A binder for this bacterial DUF433 domain-containing protein faces a chemically mixed site. The target's helices set nonpolar side chains beside charged ones, while the adjoining loops offer methionine, proline and glycine backbone. The problem is to cover the oily surface without taking water from polar groups and leaving them unpaired.

The target sequence is: MKDSVINMDPEIMGGTPVFRGTRVPIQTFIEHLRRNGGIDDFFDNFPGVSREQVIELIEELEGVKEGLLVTA

The starting design, a 93-residue helical minibinder, is: MSKKAKIKLIIIELLLVIIVMLLALIEEAGSATDIQIRDIQDALDMDKELMQELEEEAKKKDDEDLKRELKKAKKLYDKHYDRFQKILEKRNQ

This is the structural model for those sequences.
Amino acid sequence: MKDSVINMDPEIMGGTPVFRGTRVPIQTFIEHLRRNGGIDDFFDNFPGVSREQVIELIEELEGVKEGLLVTA
Amino acid sequence: MSKKAKIKLIIIELLLVIIVMLLALIEEAGSATDIQIRDIQDALDMDKELMQELEEEAKKKDDEDLKRELKKAKKLYDKHYDRFQKILEKRNQ
Repeated sequence: MKDSVINMDPEIMGGTPVFRGTRVPIQTFIEHLRRNGGIDDFFDNFPGVSREQVIELIEELEGVKEGLLVTA
Repeated sequence: MSKKAKIKLIIIELLLVIIVMLLALIEEAGSATDIQIRDIQDALDMDKELMQELEEEAKKKDDEDLKRELKKAKKLYDKHYDRFQKILEKRNQ
């Protein structure tokens, strides 16, 4: 997706999905999301990722989900 | 549905988006890297685990909204699981 907060650059961790502008995997955020209080810990451990980027990630999820439902 | 169930559904949906994006890249490239395969497998494994946890909660609480959302998620999971298995079969030739 163009201008997505999800970046998959082969030069960064072999193309693993990361937050744009960082080397922090999206899956790392997901692992923290599973724990009570884990989101606060995530931002403490990965200060390069902003709360705004996480909000953008969730908004992109809703947009992609709607597109998949329409085309399917 | 509970707050924790809603969070788990969000996680499932995020993992499915990641799976779809990686599958699309592999299909466009005509081949998959070991890292892409690992990332997809890890995401599928976590989705399966979370769906099992939510199935138990939906049954225990008789939560029809959760059952409905899980049915949607399972259909998408099965579709992309099958896409991934075809990629693995092609690699093994």

All structures and binding effects here come from computation, not experiment. Each candidate is made from the running best and compared with it. At first that is the starting design, which has no reliable placement on the target, so its contacts are unknown.

Candidate 1 changes M to F at position 21 in binder helix 1 and D to L at position 39 in helix 2. Together they yield a looser predicted binder. Both substitutions add nonpolar surface, but without a dependable pose neither can be blamed.

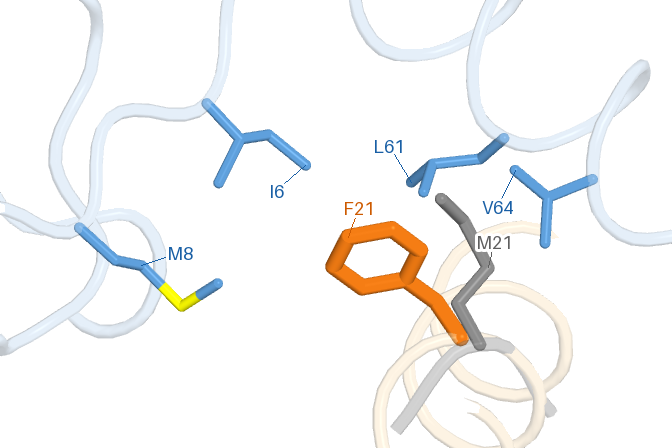
M to F at position 21 near target I6, M8, L61 and V64, with the old binder overlaid on the new pose (old side chain gray, new orange, target residues blue). Each close-up shows one of several predicted models, with close polar atoms joined by dashes; the discussion ignores those that don't recur across predictions.

Candidate 2 changes E to R at position 49, reversing a charge on helix 2. The variant is predicted to associate less readily than the running best. Its placement is uncertain, so an electrostatic cause is only a conjecture.

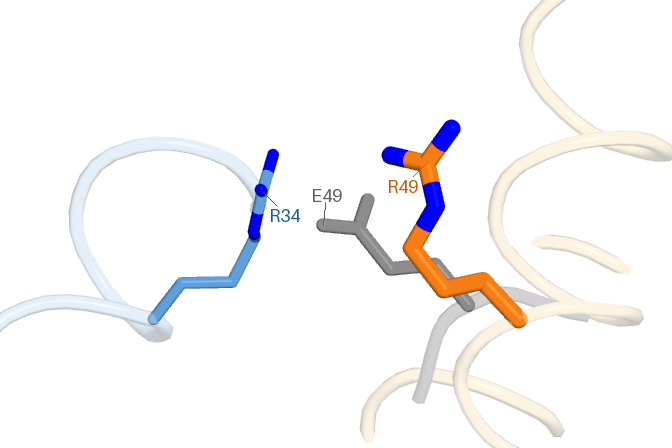
E to R at position 49, beside target R34.

Candidate 3 changes L to I at position 14 in helix 1 and D to N at position 42 in helix 2. The computed effect on binding is detrimental. One substitution moves a branch point and the other removes a charge, but no trustworthy contacts show which matters.

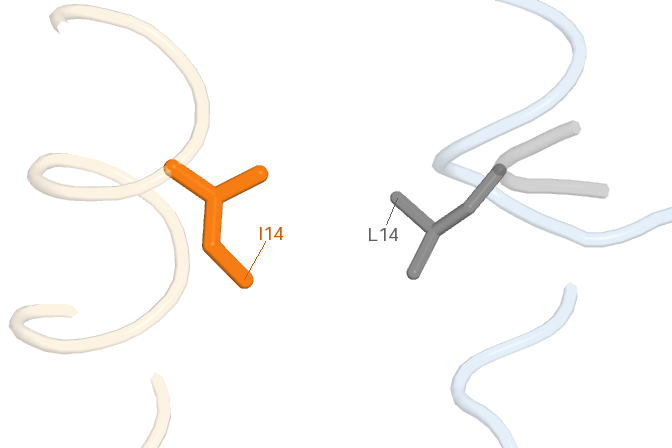
L to I at position 14, with the old binder overlaid on the new pose and no target residue near enough to draw.

Candidate 4 changes M to I at position 21. Versus the running best, this variant is expected to be the weaker binder. Isoleucine is less flexible than methionine and less suited to a helix, which may contribute, though the pose remains unresolved.

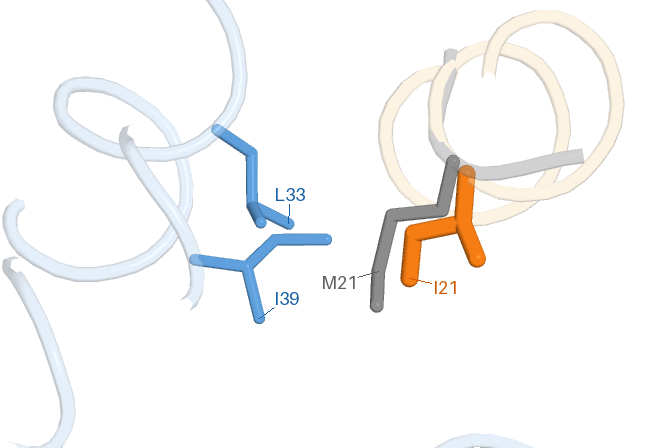
M to I at position 21 near target L33 and I39, with the old binder overlaid on the new pose.

Candidate 5 changes A to K at position 43 in helix 2. Of the two designs, the better predicted binder is the running best. A methyl group becomes a long cationic chain, but there is no settled interface to explain the cost.

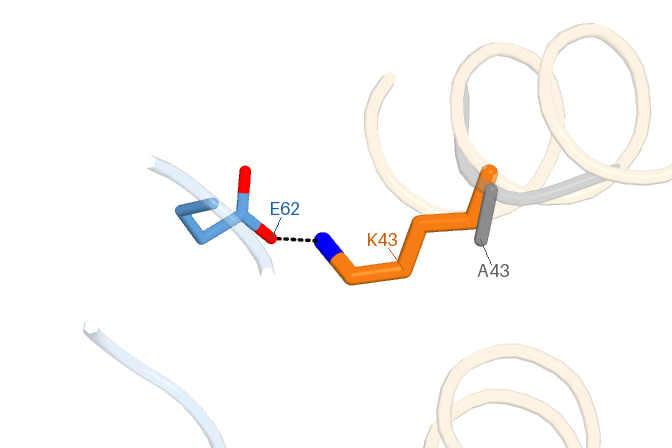
A to K at position 43 near target E62, with the old binder overlaid on the new pose.

Candidate 6 changes L to V at position 14 and I to F at position 18, a turn apart on helix 1. This yields a looser modelled binder. One side chain shrinks as its neighbor grows, and where either lies against the target is unclear.

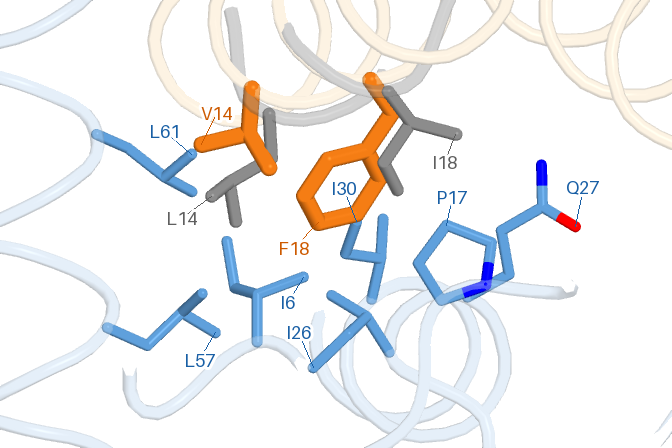
L to V at position 14 and I to F at position 18, among target I6, P17, I26, I30 and L61.

Candidate 7 changes L to F at position 14 and E to M at position 49. The variant is expected to associate less readily. Added hydrophobicity again produces no convincing pose, and the starting design remains the running best.

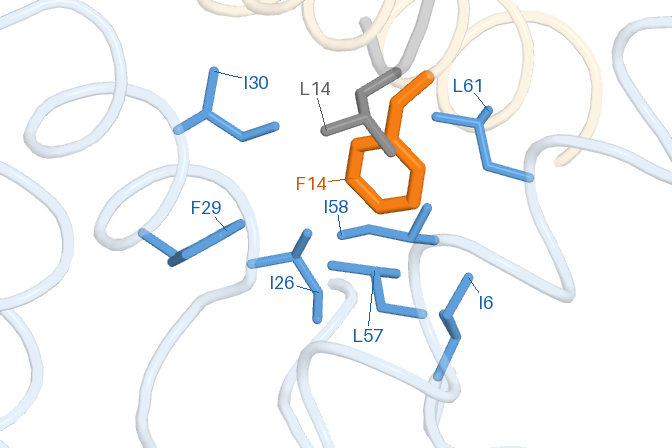
L to F at position 14, among target F29, I30, L57 and L61.

Candidate 8 changes L to N at position 15 in helix 1 and D to G at position 39. The predicted effect is favorable, and both are carried forward. A defined pose now appears, with binder N15 resting against target I30 and binder G39 grazing target Q27. Removing a surplus nonpolar side chain might favor a single orientation, but this comparison cannot separate the substitutions.

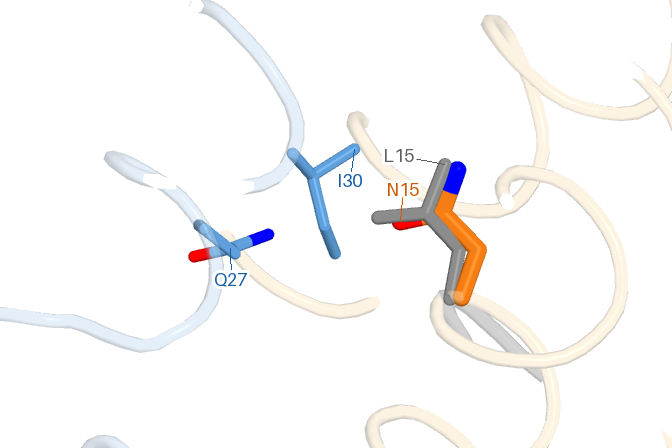
L to N at position 15, beside target Q27 and I30.

Candidate 9 changes E to H at position 53 in helix 2, where the glutamate has no persistent target partner. Versus the running best, the variant is predicted to be weaker. The pose becomes uncertain. No direct contact explains this, although the negative charge may attract the target from a distance.

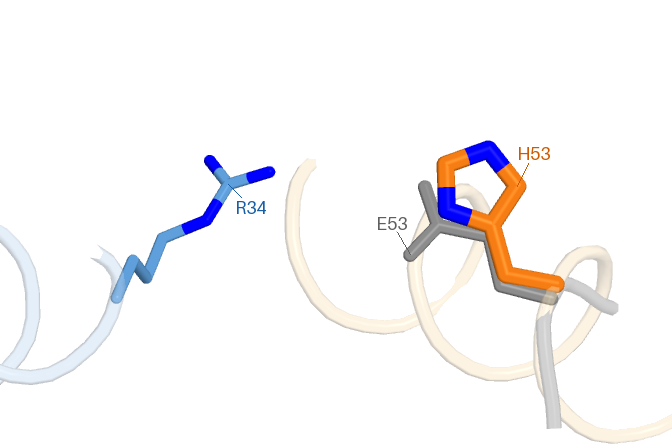
E to H at position 53, beside target R34.

Candidate 10 changes L to D at position 14 and Q to A at position 36 in helix 2. The leucine nestles among target F29, I30, L57 and L61, and the glutamine hydrogen-bonds to the backbone of target G14. Of the two designs, the running best is by far the better predicted binder. The variant cannot be placed reliably. Burying a carboxylate among hydrocarbons is probably costly, and losing the glutamine may add to the penalty.

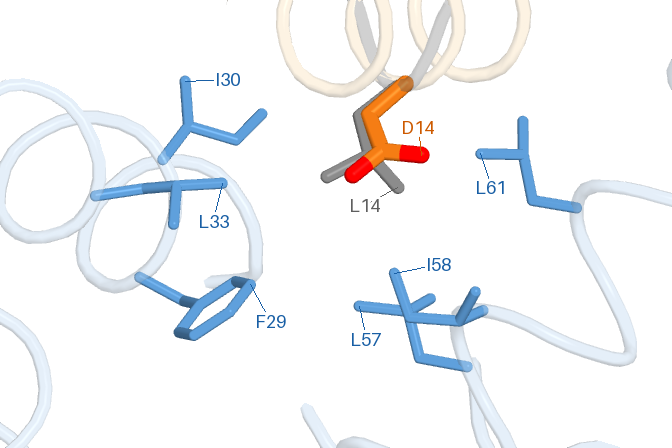
L to D at position 14 among target F29, I30, L57 and L61, with the variant overlaid on the earlier pose.

Candidate 11 changes L to M at position 14, within that same cluster, and V to R at position 20 in helix 1, where the valine brushes target L68. The pair yields a much looser predicted binder, with no clear pose. Methionine may fit the cluster less well, or arginine may be unwelcome near a leucine.

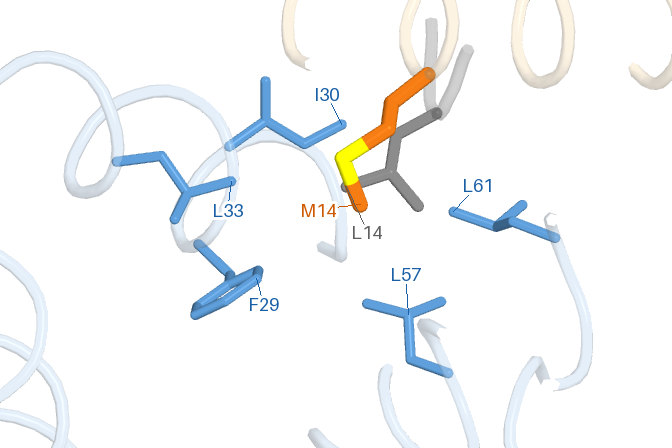
L to M at position 14, among target F29, I30, L33, L57 and L61.

Candidate 12 changes I to S at position 35 in helix 2, where the isoleucine lightly touches target M13 and T16. The variant is predicted to associate about as readily as the running best, which is retained. Serine finds no lasting partner, and binder Q36 loses its hydrogen bond to target G14, suggesting that these loop contacts contribute little.

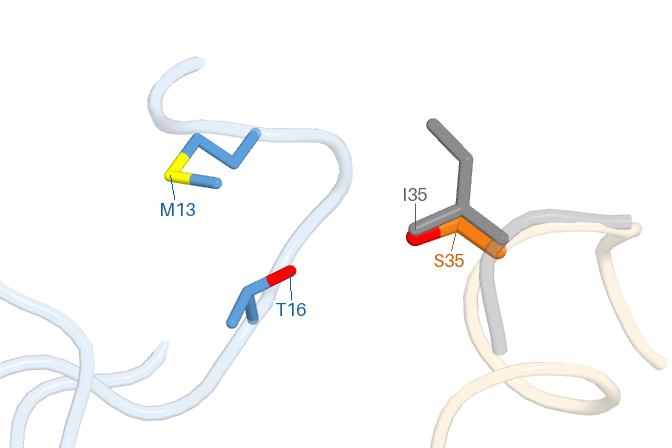
I to S at position 35, beside target M13 and T16.

Candidate 13 changes G to D at position 39, restoring the starting residue where glycine only skims target Q27. The computed effect is favorable, and this becomes the running best. Aspartate lies against target T16 and hydrogen-bonds to it. Binder L22 gains contact with target M8, and binder I35 with target G14, while binder I18 leaves target P17 and binder Q36 loses its hydrogen bond.

The new polar pairing probably helps, as may removing a flexible glycine from a helix. Since N15 is now the only difference from the start, L to N at position 15 is a predicted improvement on its own.

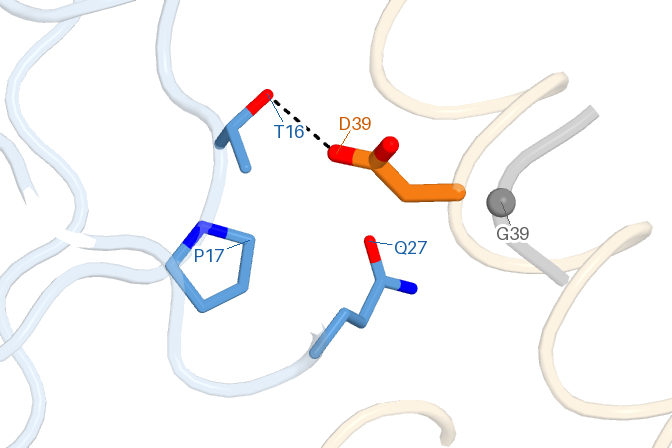
G to D at position 39, beside target T16, P17 and Q27.

Candidate 14 changes V to L at position 17 in helix 1, where the valine contacts target L61 and V64. Versus the running best, the variant is expected to be the stronger binder, and it is kept. Leucine retains target L61 and reaches target I6, so its extra length plausibly bridges the helical and loop portions of the nonpolar surface.

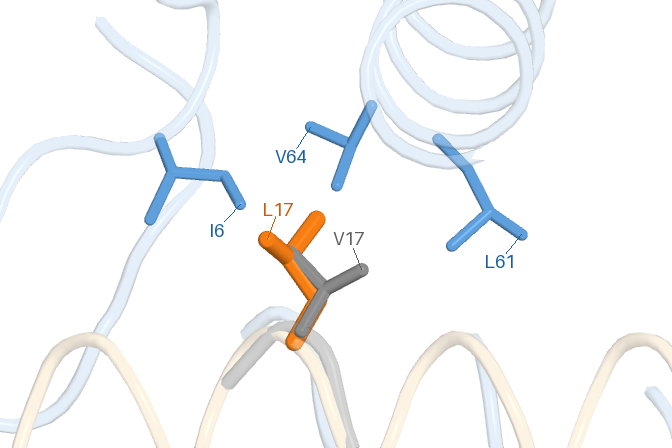
V to L at position 17, among target I6, L61 and V64.

Candidate 15 changes E to Y at position 13 and I to Y at position 18, both in helix 1. The glutamate lies against target L61 and forms a salt bridge with target K65, though close to the like-charged target E62. The isoleucine contacts target I26. Of the two designs, the running best is predicted to bind far better.

Binder Y13 still touches target L61 and K65, and binder Y18 meets target P17 and Q27. Contacts appear elsewhere, including a salt bridge from binder E69 to target K65, but binder I11, L17 and L22 lose target I30, I6 and M8, respectively. The bulky rings may disturb the fit, and losing the original charge pair may also matter.

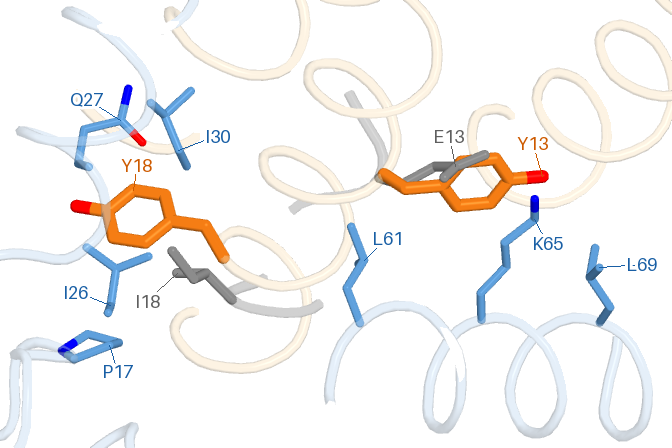
E to Y at position 13 and I to Y at position 18, among target P17, I26, Q27, L61 and K65.

Candidate 16 changes M to I at position 21 and I to K at position 35. The methionine covers target I6 and M8, and the isoleucine rests on target G14. This yields a predicted binder roughly equivalent to the running best, and it is not adopted. The pose differs, however: binder I21 meets target F29, L33 and I58, while binder K35 has no stable partner. A similar outcome therefore need not mean that an interface is preserved.

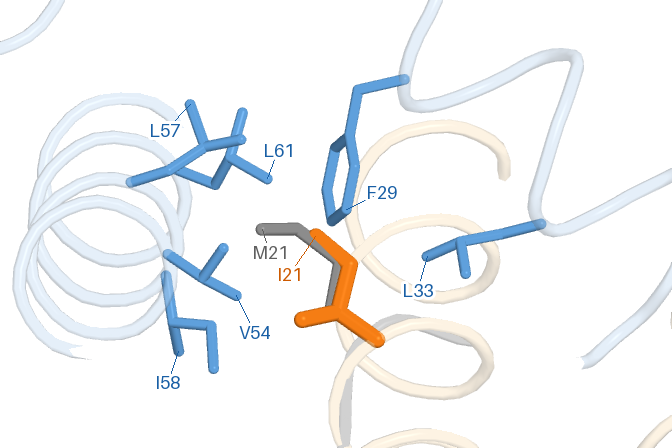
M to I at position 21 near target F29, L33 and I58, with the old binder overlaid on the new pose.

Candidate 17 changes L to H at position 22 in helix 1 and M to W at position 46 in helix 2. The leucine contacts target M8 and P17, and the methionine lies along target I30 and R34. The variant is predicted to associate far less readily, and its placement is unreliable. Histidine may be too polar for its patch, tryptophan too large for its space, or both.

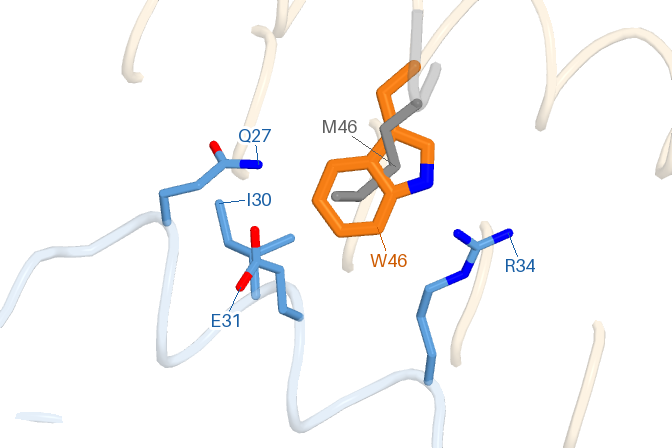
M to W at position 46, among target Q27, I30, E31 and R34.

Candidate 18 changes D to Y at position 39 and E to D at position 69 in helix 3. The aspartate hydrogen-bonds to target T16, whereas the glutamate makes no consistent contact. The modelled effect is detrimental. Tyrosine leans on target P17 and Q27, and binder L14 picks up target F29. This packing may not repay the lost hydrogen bond, although aspartate could also destabilize helix 3.

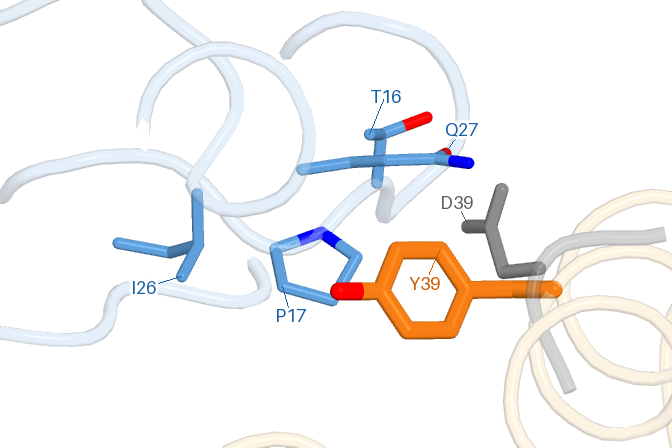
D to Y at position 39, among target T16, P17, I26 and Q27.

Candidate 19 changes K to R at position 4 in helix 1 and L to V at position 50 in helix 2. The lysine has no regular target partner, and the leucine just reaches target R34. Versus the running best, the variant is the stronger predicted binder, and both substitutions are kept. Binder R4 hydrogen-bonds to the backbone of target R34, binder V50 still grazes that residue, and binder E53 gains a salt bridge to it. Arginine's reach may help, or the smaller valine may leave room for the charge pair, but neither is tested alone.

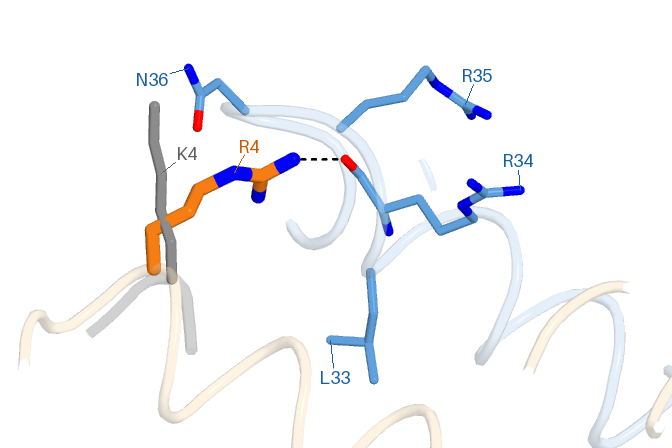
K to R at position 4, beside target L33, R34, R35 and N36.

Candidate 19 is the best design overall, with a well-defined modelled interface and far better predicted binding than the start. It carries K to R at position 4, L to N at position 15, V to L at position 17 and L to V at position 50.

Its sequence is: MSKRAKIKLIIIELNLLIIVMLLALIEEAGSATDIQIRDIQDALDMDKEVMQELEEEAKKKDDEDLKRELKKAKKLYDKHYDRFQKILEKRNQ

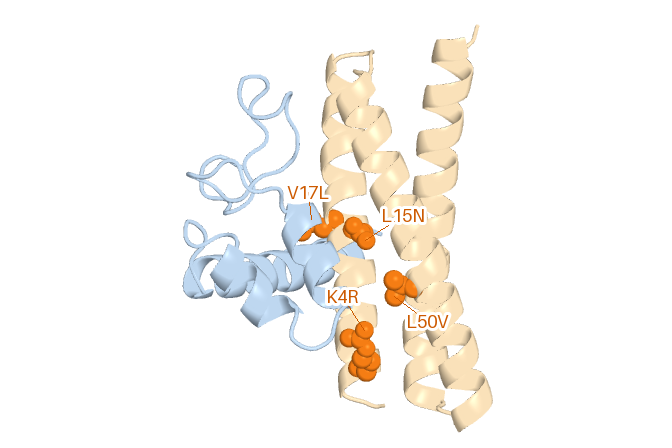
The whole final complex, with the target pale blue, the binder pale orange and side chains that differ from the start as orange spheres.

For this target, the predictions favor a largely aliphatic face on binder helix 1. Binder I7 and I11 cover target L33, binder L14 sits among target I30, L57 and L61, and binder L17 spans target I6, L61 and V64. Binder I18, M21, L22 and L25 extend this face over the loop patch of target I6, M8 and P17. Leucine is preferred to valine at position 17, yet polar asparagine is preferred to leucine at position 15.

Around that face, the predictions favor matched polar groups: binder D39 for target T16, binder E13 for target K65, and binder E49 and E53 for target R34, which also receives packing from binder M46 and a backbone hydrogen bond from binder R4. They argue against giving up the acids at positions 49 and 53. They also discourage replacing binder L14 or introducing aromatic rings at the interface, although those warnings rest on paired substitutions.